# Heavy and light chain variants against a Gammaproteobacteria EfeO-type cupredoxin-like protein

## Target and site

The target was an EfeO-type cupredoxin-like domain-containing protein from Gammaproteobacteria; the sequence used may be one domain of it. The binder was an antibody Fv, a heavy and a light variable domain. Residues are numbered sequentially along each chain, not by an antibody scheme.

Target sequence: MGLIAGLSLGLSFPLHADNLPGFSLTAKDGRFLPEQIDIPAGQKVRLVVKNEGPGPEEFESSALNREKVILPGKSAEIFIGPLKPGTYDFYGEFHPQTARGRIVAR

The site mixed several kinds of surface. E58, E60, E67 and E93 made one part strongly acidic. P56, V69, L71 and F94 offered greasy surface, and R100 and R102 carried positive charge near Y91, P96 and Q97.

Starting design (heavy, then light): VH: QVQLQQPGSELVRPGASVKLSCKASGYDFLYELMHWVKQRPGQGLEWIGNIFPVVGYTNYNEKFKRKATLTVDTSSNTAYMELSSLTSEDSAVYFCTVKKFAYWGQGTSVTVSS VL: DVVMTQTPLSLPVSLGDQASISCRSSQSFVDSFFQPLIHWYLQKPGQSPKLLIYKASKRDSGVPDRFSGSGSGTDFTLKISRVEAEDLGVYFCSQFGRIPATFGGGTKLEIK

Co-folded model of the target and the binder:
């Protein structure tokens, strides 16, 4: 039975069993941190992108076929893979000179 | 299909202001950057700036920061650019464009004439 | 600002000729994290620019295969293998990898 339990600290993150590996990415100061994320190849993963900047940012990757805008102060969940081993570049359209990185699937 | 509708021409006096419209359809207006671009006759294209409609976040080319003001009306899916303190240097065609400059409006020809 | 220098400014051709247009940027776009955000457009008289090539080498939907783009770093090229009448007009390159976005000065493709 689904009971919502706990303090009113917002919605509890995965109260349900979720076996996907999770990874974090922060958009701040017109950059993505970290600039490289290592993930397991051949397995679906969850990437949480949090925007700590004052303006919008975007997680954009042609290689991953993903494009997601993250509003200031918000987070987005992006599901990736299963990927073949390799390097998958991403960048942010709102700060294309500095907001960039890569996902390495091994 | 993406469509951006702009009025064909505007005739304005020096020193006045003009507000150009760009009515959008066929895509998610709120979550796409809209850019504005200036083209003087027989010359290249100059990027003026952009706006992200859902939050009204703007970026300007420094050259146009005191000339252009970008706004949106999200209820009508319409973007606006106001050009102030018009001079003959502002006579040009002004385009709105979206989806990383893939789709363009037909442009508004602004003529500043005394 | 990144300056995009196009050559030639005017390119007279006969129909069926090969045409080649160069665009050189004042800053390099060779970066293991980026694909080049270099695009090519055709603008016909009285019309808005129309996208032909995006990310230096990828043809937009519906663009004939006689159009091709290539290049990296600072040097980018648009080629038309056999010019047709519908190809006449002004061609622009652009970069959007650095703010502000900037455009080349244009190349007018016209009949000799």
């Amino acid at each position: 039975m689904g009971l919502i339990a706990g303090l009113s600290l917002g919605l509890s993150f995965p109260l349900h069993a979720d076996n996907l590996p999770g990874f974090s990415l922060t958009a701040k100061d017109g950059r993505f941190l970290p600039e490289q994320i290592d993930i397991p190849a051949g397995q679906k993963v969850r990437l949480v992108v949090k925007n700590e900047g004052p303006g919008p940012e975007e997680f954009e990757s042609s290689a991953l076929n993903r494009e997601k805008v993250i509003l200031p102060g918000k987070s987005a969940e992006i599901f990736i893979g299963p990927l073949k081993p390799g390097t998958y570049d991403f960048y942010g359209e709102f700060h294309p000179q500095t907001a960039r990185g890569r996902i390495v699937a091994r | 299909q993406v469509q951006l509708q702009q009025p064909g021409s505007e005739l304005v006096r020096p020193g006045a202001s003009v507000k150009l419209s760009c009515k959008a359809s066929g895509y998610d207006f709120l979550y796409e950057l809209m850019h504005w671009v200036k083209q003087r006759p027989g010359q290249g294209l100059e990027w003026i700036g952009n706006i992200f409609p859902v939050v009204g976040y703007t970026n300007y080319n420094e050259k146009f920061k005191r000339k252009a003001t970008l706004t949106v009306d999200t209820s009508s899916n319409t973007a606006y650019m106001e050009l102030s303190s018009l001079t003959s240097e502002d006579s040009a065609v002004y385009f709105c464009t979206v989806k990383k400059f893939a789709y363009w409006g037909q442009g508004t020809s602004v003529t500043v004439s005394s | 600002d990144v300056v995009m220098t196009q050559t030639p400014l005017s390119l007279p051709v006969s129909l069926g000729d090969q045409a080649s247009i160069s665009c050189r940027s004042s800053q390099s776009f060779v970066d293991s994290f980026f694909q080049p955000l270099i695009h090519w457009y055709l603008q016909k008289p009285g019309q808005s620019p129309k996208l032909l090539i995006y990310k230096a080498s990828k043809r937009d939907s519906g663009v004939p295969d006689r159009f091709s783009g290539s290049g990296s770093g600072t040097d980018f090229t648009l080629k038309i293998s056999r010019v047709e009448a519908e190809d006449l007009g002004v061609y622009f390159c652009s970069q959007f990898g650095r703010i502000p976005a900037t455009f080349g000065g244009g190349t007018k493709l016209e009949i000799k």

At the start, heavy K100 formed salt bridges with target E60, E67 and E93, while heavy L33, F52 and Y57 covered parts of P56, V69, E93 and F94. On the light chain, D31 paired with target R100, F33 and F34 lay against the arginine side of the site, K55 hydrogen-bonded to S62, and R98 rested on Q97. Heavy E32 sat near target E67, an unfavorable pairing of like charges.

Structures and outcomes alike were computed; no effect described here has been checked at the bench. Each variant was compared with the baseline, meaning the best design so far.

## Heavy Y57W + light F33Y

This variant joined a mutation in CDR-H2 to one in CDR-L1. It is predicted to bind better than the starting design, and it became the baseline. Heavy Y57 had packed on target G55 and P56; W57 covered P56 and F94 instead. Light F33 had lain along R100, G101 and R102, whereas Y33 only grazed D89 and F90. The larger aromatic surface of tryptophan may suit the greasy P56/F94 patch, but the two mutations were not separated, so neither can be credited alone.

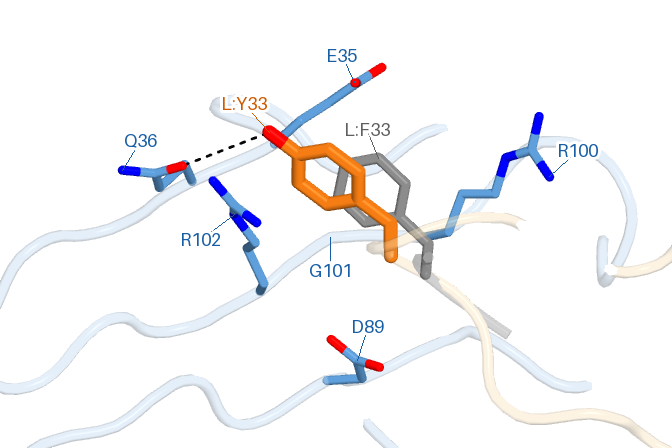
Light F33Y, with the old side chain in gray, the new one in orange and target residues, including D89, R100 and R102, in blue. Throughout, dashed lines are the polar contacts of just the one model drawn; a bond that most other predictions lack is treated as absent in the text.

## Light F96I

Mutating F96 in CDR-L3 to isoleucine brought no predicted change, and the baseline stayed as it was. F96 had made only slight contact with target Y91 and P96, and I96 made no steady contact at all. Light D31 also lost its salt bridge with R100, while light F34 gained packing on D89. A side chain contributing so little probably had little to lose.

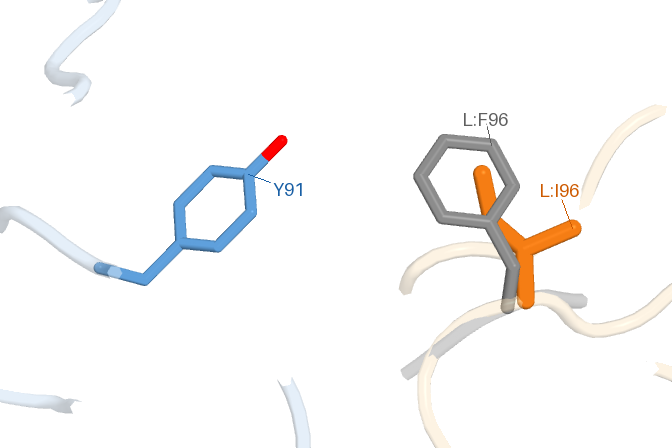
Light F96I near target Y91.

## Heavy L33M

L33 sits in CDR-H1, where it packed on target E93 and F94. Methionine here gave a predicted loss, so L33 was kept. The model could not place M33 with confidence, leaving the contact with E93 and F94 in doubt. Methionine is also hydrophobic but more flexible, which may make it a less dependable partner for this surface.

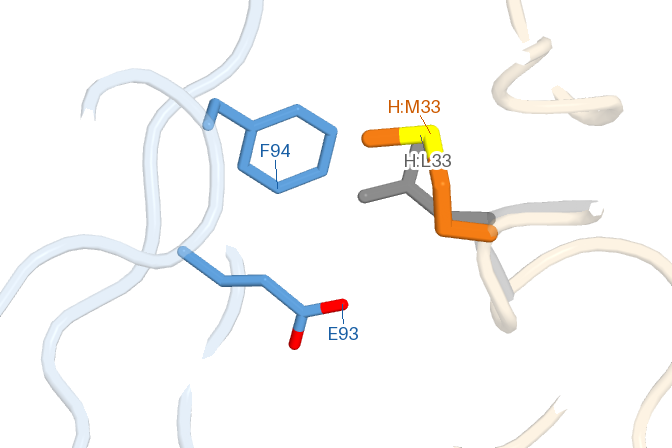
Heavy L33M beside target E93 and F94.

## Light R98L

The CDR-L3 mutation R98L is expected to leave binding about level, and it was not carried forward. In the baseline, R98 packed on target Q97 but also lay close to R100, which has the same charge. L98 kept the packing on Q97 and removed the like-charge contact. Relief from that repulsion might have been expected to help, yet no predicted benefit followed.

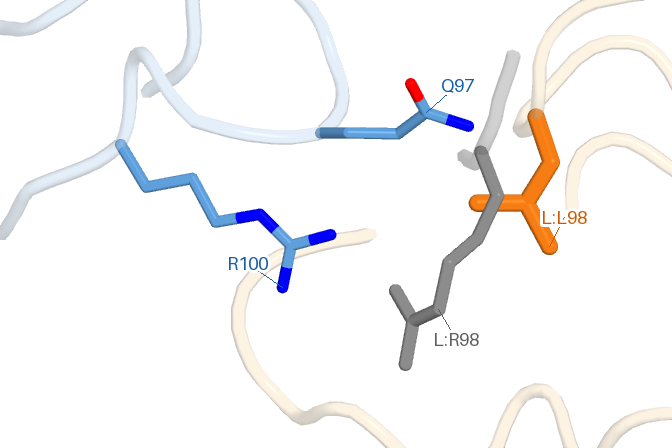
Light R98L with target Q97 and R100.

## Light F34Y + light I99V

These two light-chain mutations, in CDR-L1 and CDR-L3, came out as a predicted tie with the baseline, which was retained. F34 had lightly touched target R100, and Y34 packed on Y91 instead. At position 99, isoleucine and valine both packed on P96, but the modelled hydrogen bond from the I99 backbone to Q97 was lost with V99. A gain at one position could have hidden a loss at the other, and the pair cannot show whether it did.

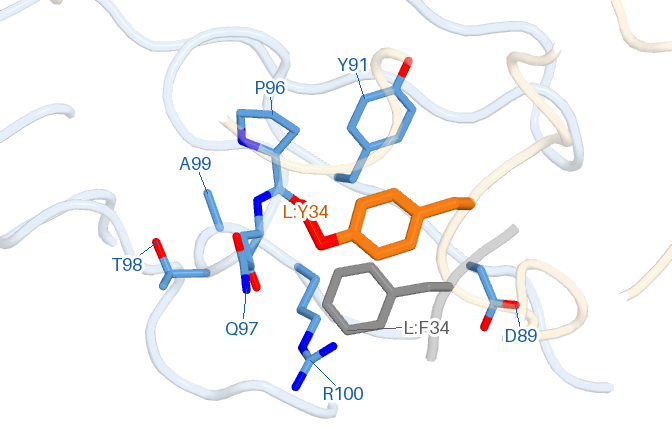
Light F34Y among target residues including Y91, P96 and R100.

## Heavy F52L + heavy F101R

The first of these mutations lies in CDR-H2 and the second in CDR-H3. Together they gave a predicted gain and formed the next baseline. L52 kept the packing on target P56 and F94 but lost F52's contact with V69. F101 had no steady target contact, whereas R101 formed a salt bridge with E93. Around them, heavy Y31 now packed on V69, and V55 moved from P56 to L71. Positive charge facing an acidic patch is a plausible contributor, though the shares of the two mutations remain unknown.

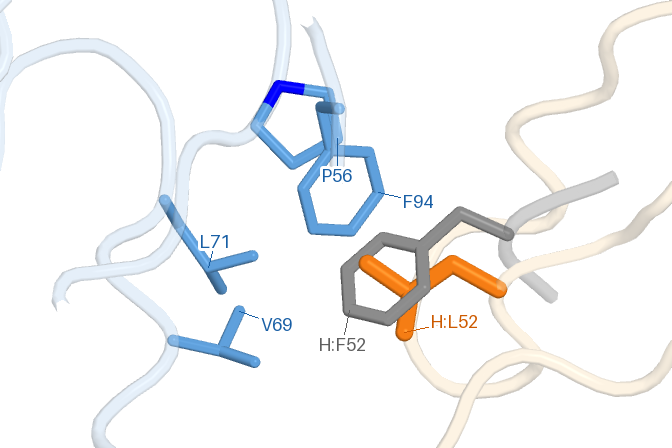
Heavy F52L over target P56, V69, L71 and F94.

## Heavy L52M

The new leucine in CDR-H2 was then mutated to methionine. This variant is predicted to bind far worse, and L52 stayed in the baseline. The contacts do not explain the drop: M52 still packed on target P56 and F94 and added V69, while heavy V55 packed on P56. More listed contacts did not mean a better predicted binder.

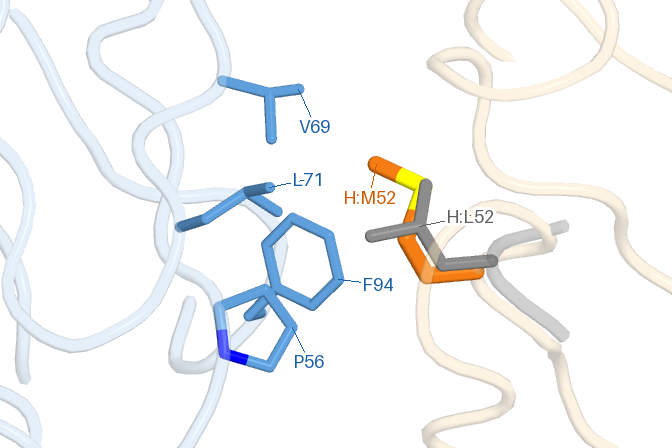
Heavy L52M over target P56, V69, L71 and F94.

## Light G97E

G97 in CDR-L3 had no side chain to offer, but its backbone hydrogen-bonded to the backbone of target Q97. Its mutation to glutamate is expected to make a stronger binder, and E97 was carried forward. The backbone hydrogen bond survived, and the new side chain both packed on R100 and formed a salt bridge with it. Light F34 lost its packing on D89. Because G97E was tested alone, the predicted gain belongs to this mutation, most likely through the opposite charges of E97 and R100.

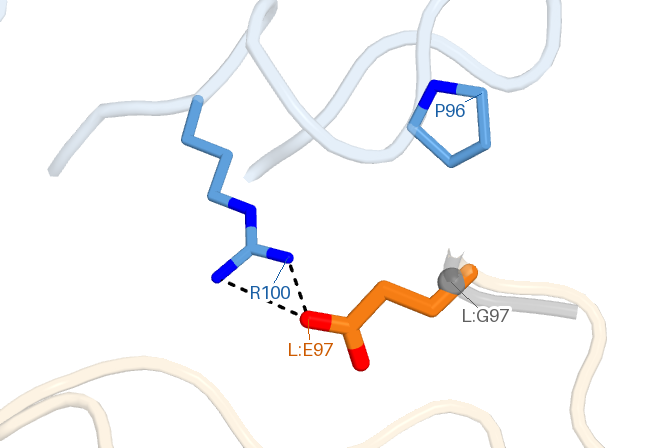
Light G97E near target P96 and R100.

## Heavy Y31R

In CDR-H1, Y31 packed on target V69. Arginine at this position is expected to make a weaker binder, so the tyrosine was retained. R31 barely met V69. New contacts appeared elsewhere: heavy H35 hydrogen-bonded to E93, light F34 packed on D89, and the light Q35 backbone hydrogen-bonded to D89. They did not make up the difference. A charged side chain is probably a poor replacement for an aromatic one against a hydrophobic valine.

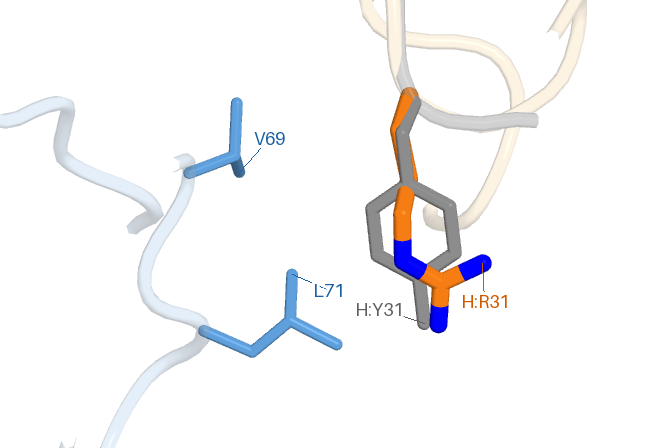
Heavy Y31R near target V69 and L71.

## Light I99Y

I99, in CDR-L3, had no steady target contact in the current baseline. The tyrosine variant is predicted to bind better, and Y99 joined the baseline. Its side chain hydrogen-bonded to the backbone of target E93 and packed on P96. Tyrosine can pair an aromatic face with a polar hydroxyl, which plausibly suits this mixed spot better than a purely greasy side chain.

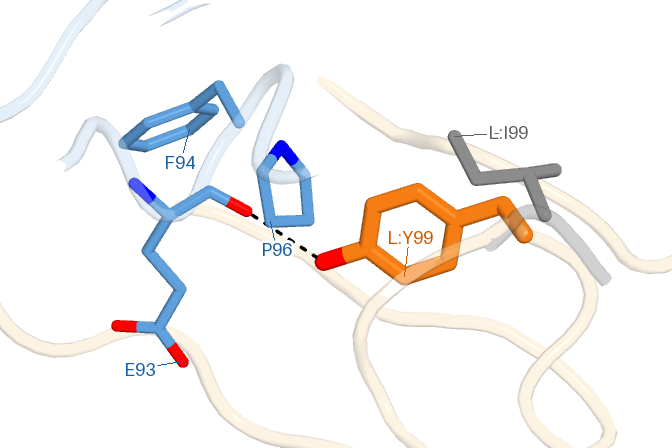
Light I99Y with target E93, F94 and P96.

## Light E97D + light R98Q

Two neighboring CDR-L3 mutations were made together here, with no meaningful predicted change, and the baseline held. D97 kept the backbone hydrogen bond to target Q97 and the salt bridge with R100 but lost E97's packing on R100. Q98 still packed on Q97, as R98 had. Heavy H35 and the light Q35 backbone also gained hydrogen bonds, to E93 and D89. Keeping the negative charge at 97 may explain why so little changed.

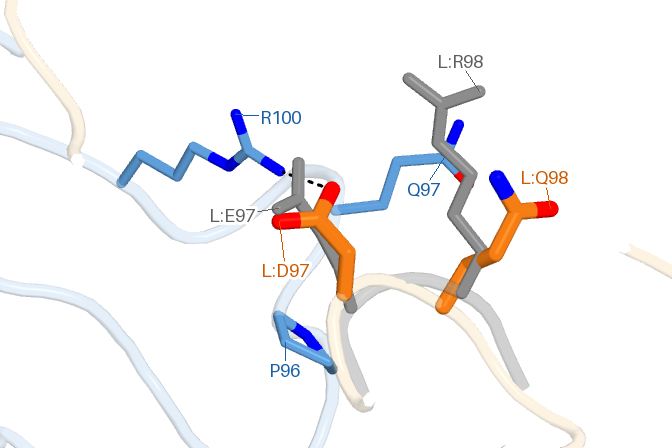
Light E97D and R98Q with target P96, Q97 and R100.

## Heavy L52I + light E97Y

This variant changed one residue on each chain, in CDR-H2 and CDR-L3. It gave a large predicted loss, and both original residues were kept. L52 had packed on target P56 and F94, while E97 had held R100 by charge and packing and Q97 through its backbone. Neither I52 nor Y97 could be placed confidently. Tyrosine lacks the negative charge that paired with R100, a likely handicap, but the damage cannot be divided between the two mutations.

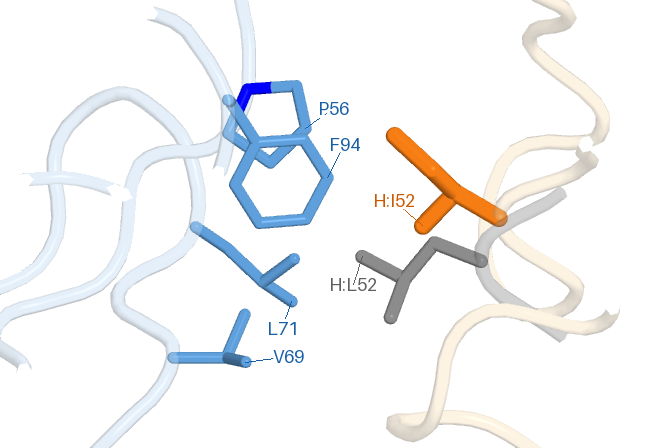
Heavy L52I over target P56, V69, L71 and F94.

## Light F34N

F34 in CDR-L1 packed on target Y91 and R100 in the baseline. With asparagine there, the variant is predicted to bind worse, and F34 was kept. N34 made no steady target contact, and light E97 lost its packing on R100. Light Y33 packed on R100 and G101, and the light Q35 backbone hydrogen-bonded to R100, but this did not rescue the prediction. Asparagine is small and polar, so it probably cannot replace the phenyl ring's broad surface.

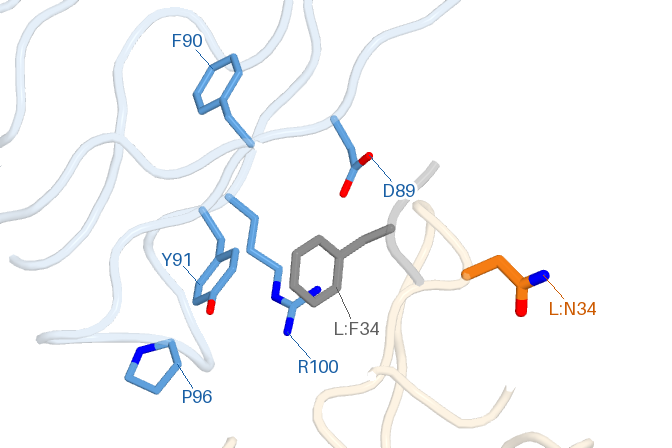
Light F34N near target D89, Y91, P96 and R100.

## Light R98Q

Tested alone, this CDR-L3 mutation was predicted to be neutral, and R98 remained. Q98 kept the packing on target Q97 and added a hydrogen bond to it, while light E97 lost its packing on R100. Those opposing changes may have offset each other.

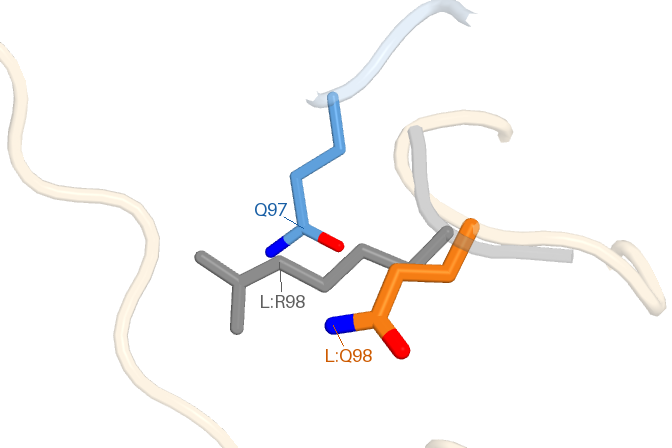
Light R98Q beside target Q97.

## Light R98S

Serine at the same position also left the prediction essentially unchanged, and R98 stayed in the baseline. S98 barely reached target Q97, where R98 had packed. Heavy W57 shifted its packing from F94 to G55, and light E97 again lost its packing on R100. The contact between residue 98 and Q97 therefore seems to carry little weight.

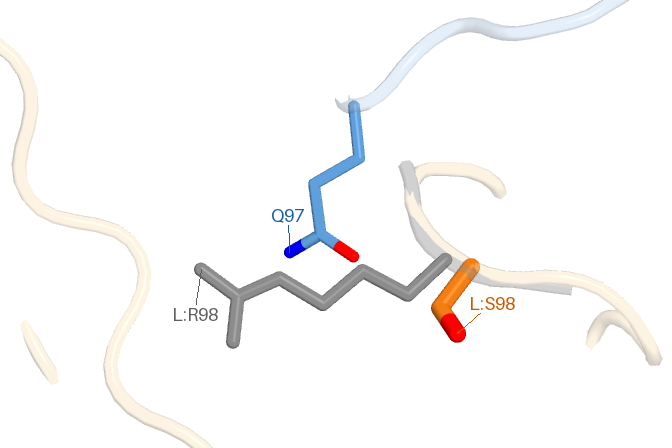
Light R98S beside target Q97.

## Best design

The best design overall was the baseline set by light I99Y. It combined heavy Y57W, F52L and F101R with light F33Y, G97E and I99Y, and is predicted to bind far better than the starting design.

Final design (heavy, then light): VH: QVQLQQPGSELVRPGASVKLSCKASGYDFLYELMHWVKQRPGQGLEWIGNILPVVGWTNYNEKFKRKATLTVDTSSNTAYMELSSLTSEDSAVYFCTVKKRAYWGQGTSVTVSS VL: DVVMTQTPLSLPVSLGDQASISCRSSQSFVDSYFQPLIHWYLQKPGQSPKLLIYKASKRDSGVPDRFSGSGSGTDFTLKISRVEAEDLGVYFCSQFERYPATFGGGTKLEIK

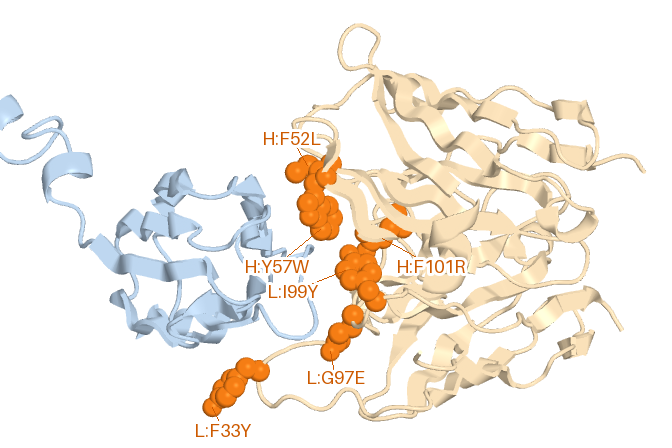
The whole final complex, with the target in pale blue, the binder in pale orange and the side chains that differ from the start as orange spheres.

## What this target wants from a binder

The predictions favor a heavy chain that sets hydrophobic side chains against P56, V69 and F94 and positive charge against the glutamates. Leucine is favored at heavy 33 and 52: methionine lost at both, and isoleucine at 52 lost heavily, though alongside light E97Y. Tyrosine is preferred to arginine at heavy 31. W57 and R101 belong to favorable pairs, so their individual value is unproven. K100 formed salt bridges with E58, E60, E67 and E93 in the final model, but it was never varied.

On the light chain, position 97 favors a negative charge facing R100. Glutamate has the clearest support; aspartate appeared tolerable alongside R98Q. Position 99 favors tyrosine, which can reach both P96 and the E93 backbone. Position 34 needs an aromatic ring: asparagine lost, while tyrosine was neutral alongside I99V. Position 98 tolerated leucine, glutamine and serine, which makes it a natural place to adjust other properties.

The predictions advise against a charged side chain over V69, a small polar one at light 34, and methionine in the heavy-chain leucine positions. Heavy E32, still close to E67, is an untested liability. Contact lists also need caution, since heavy L52M kept its contacts and still fell far behind.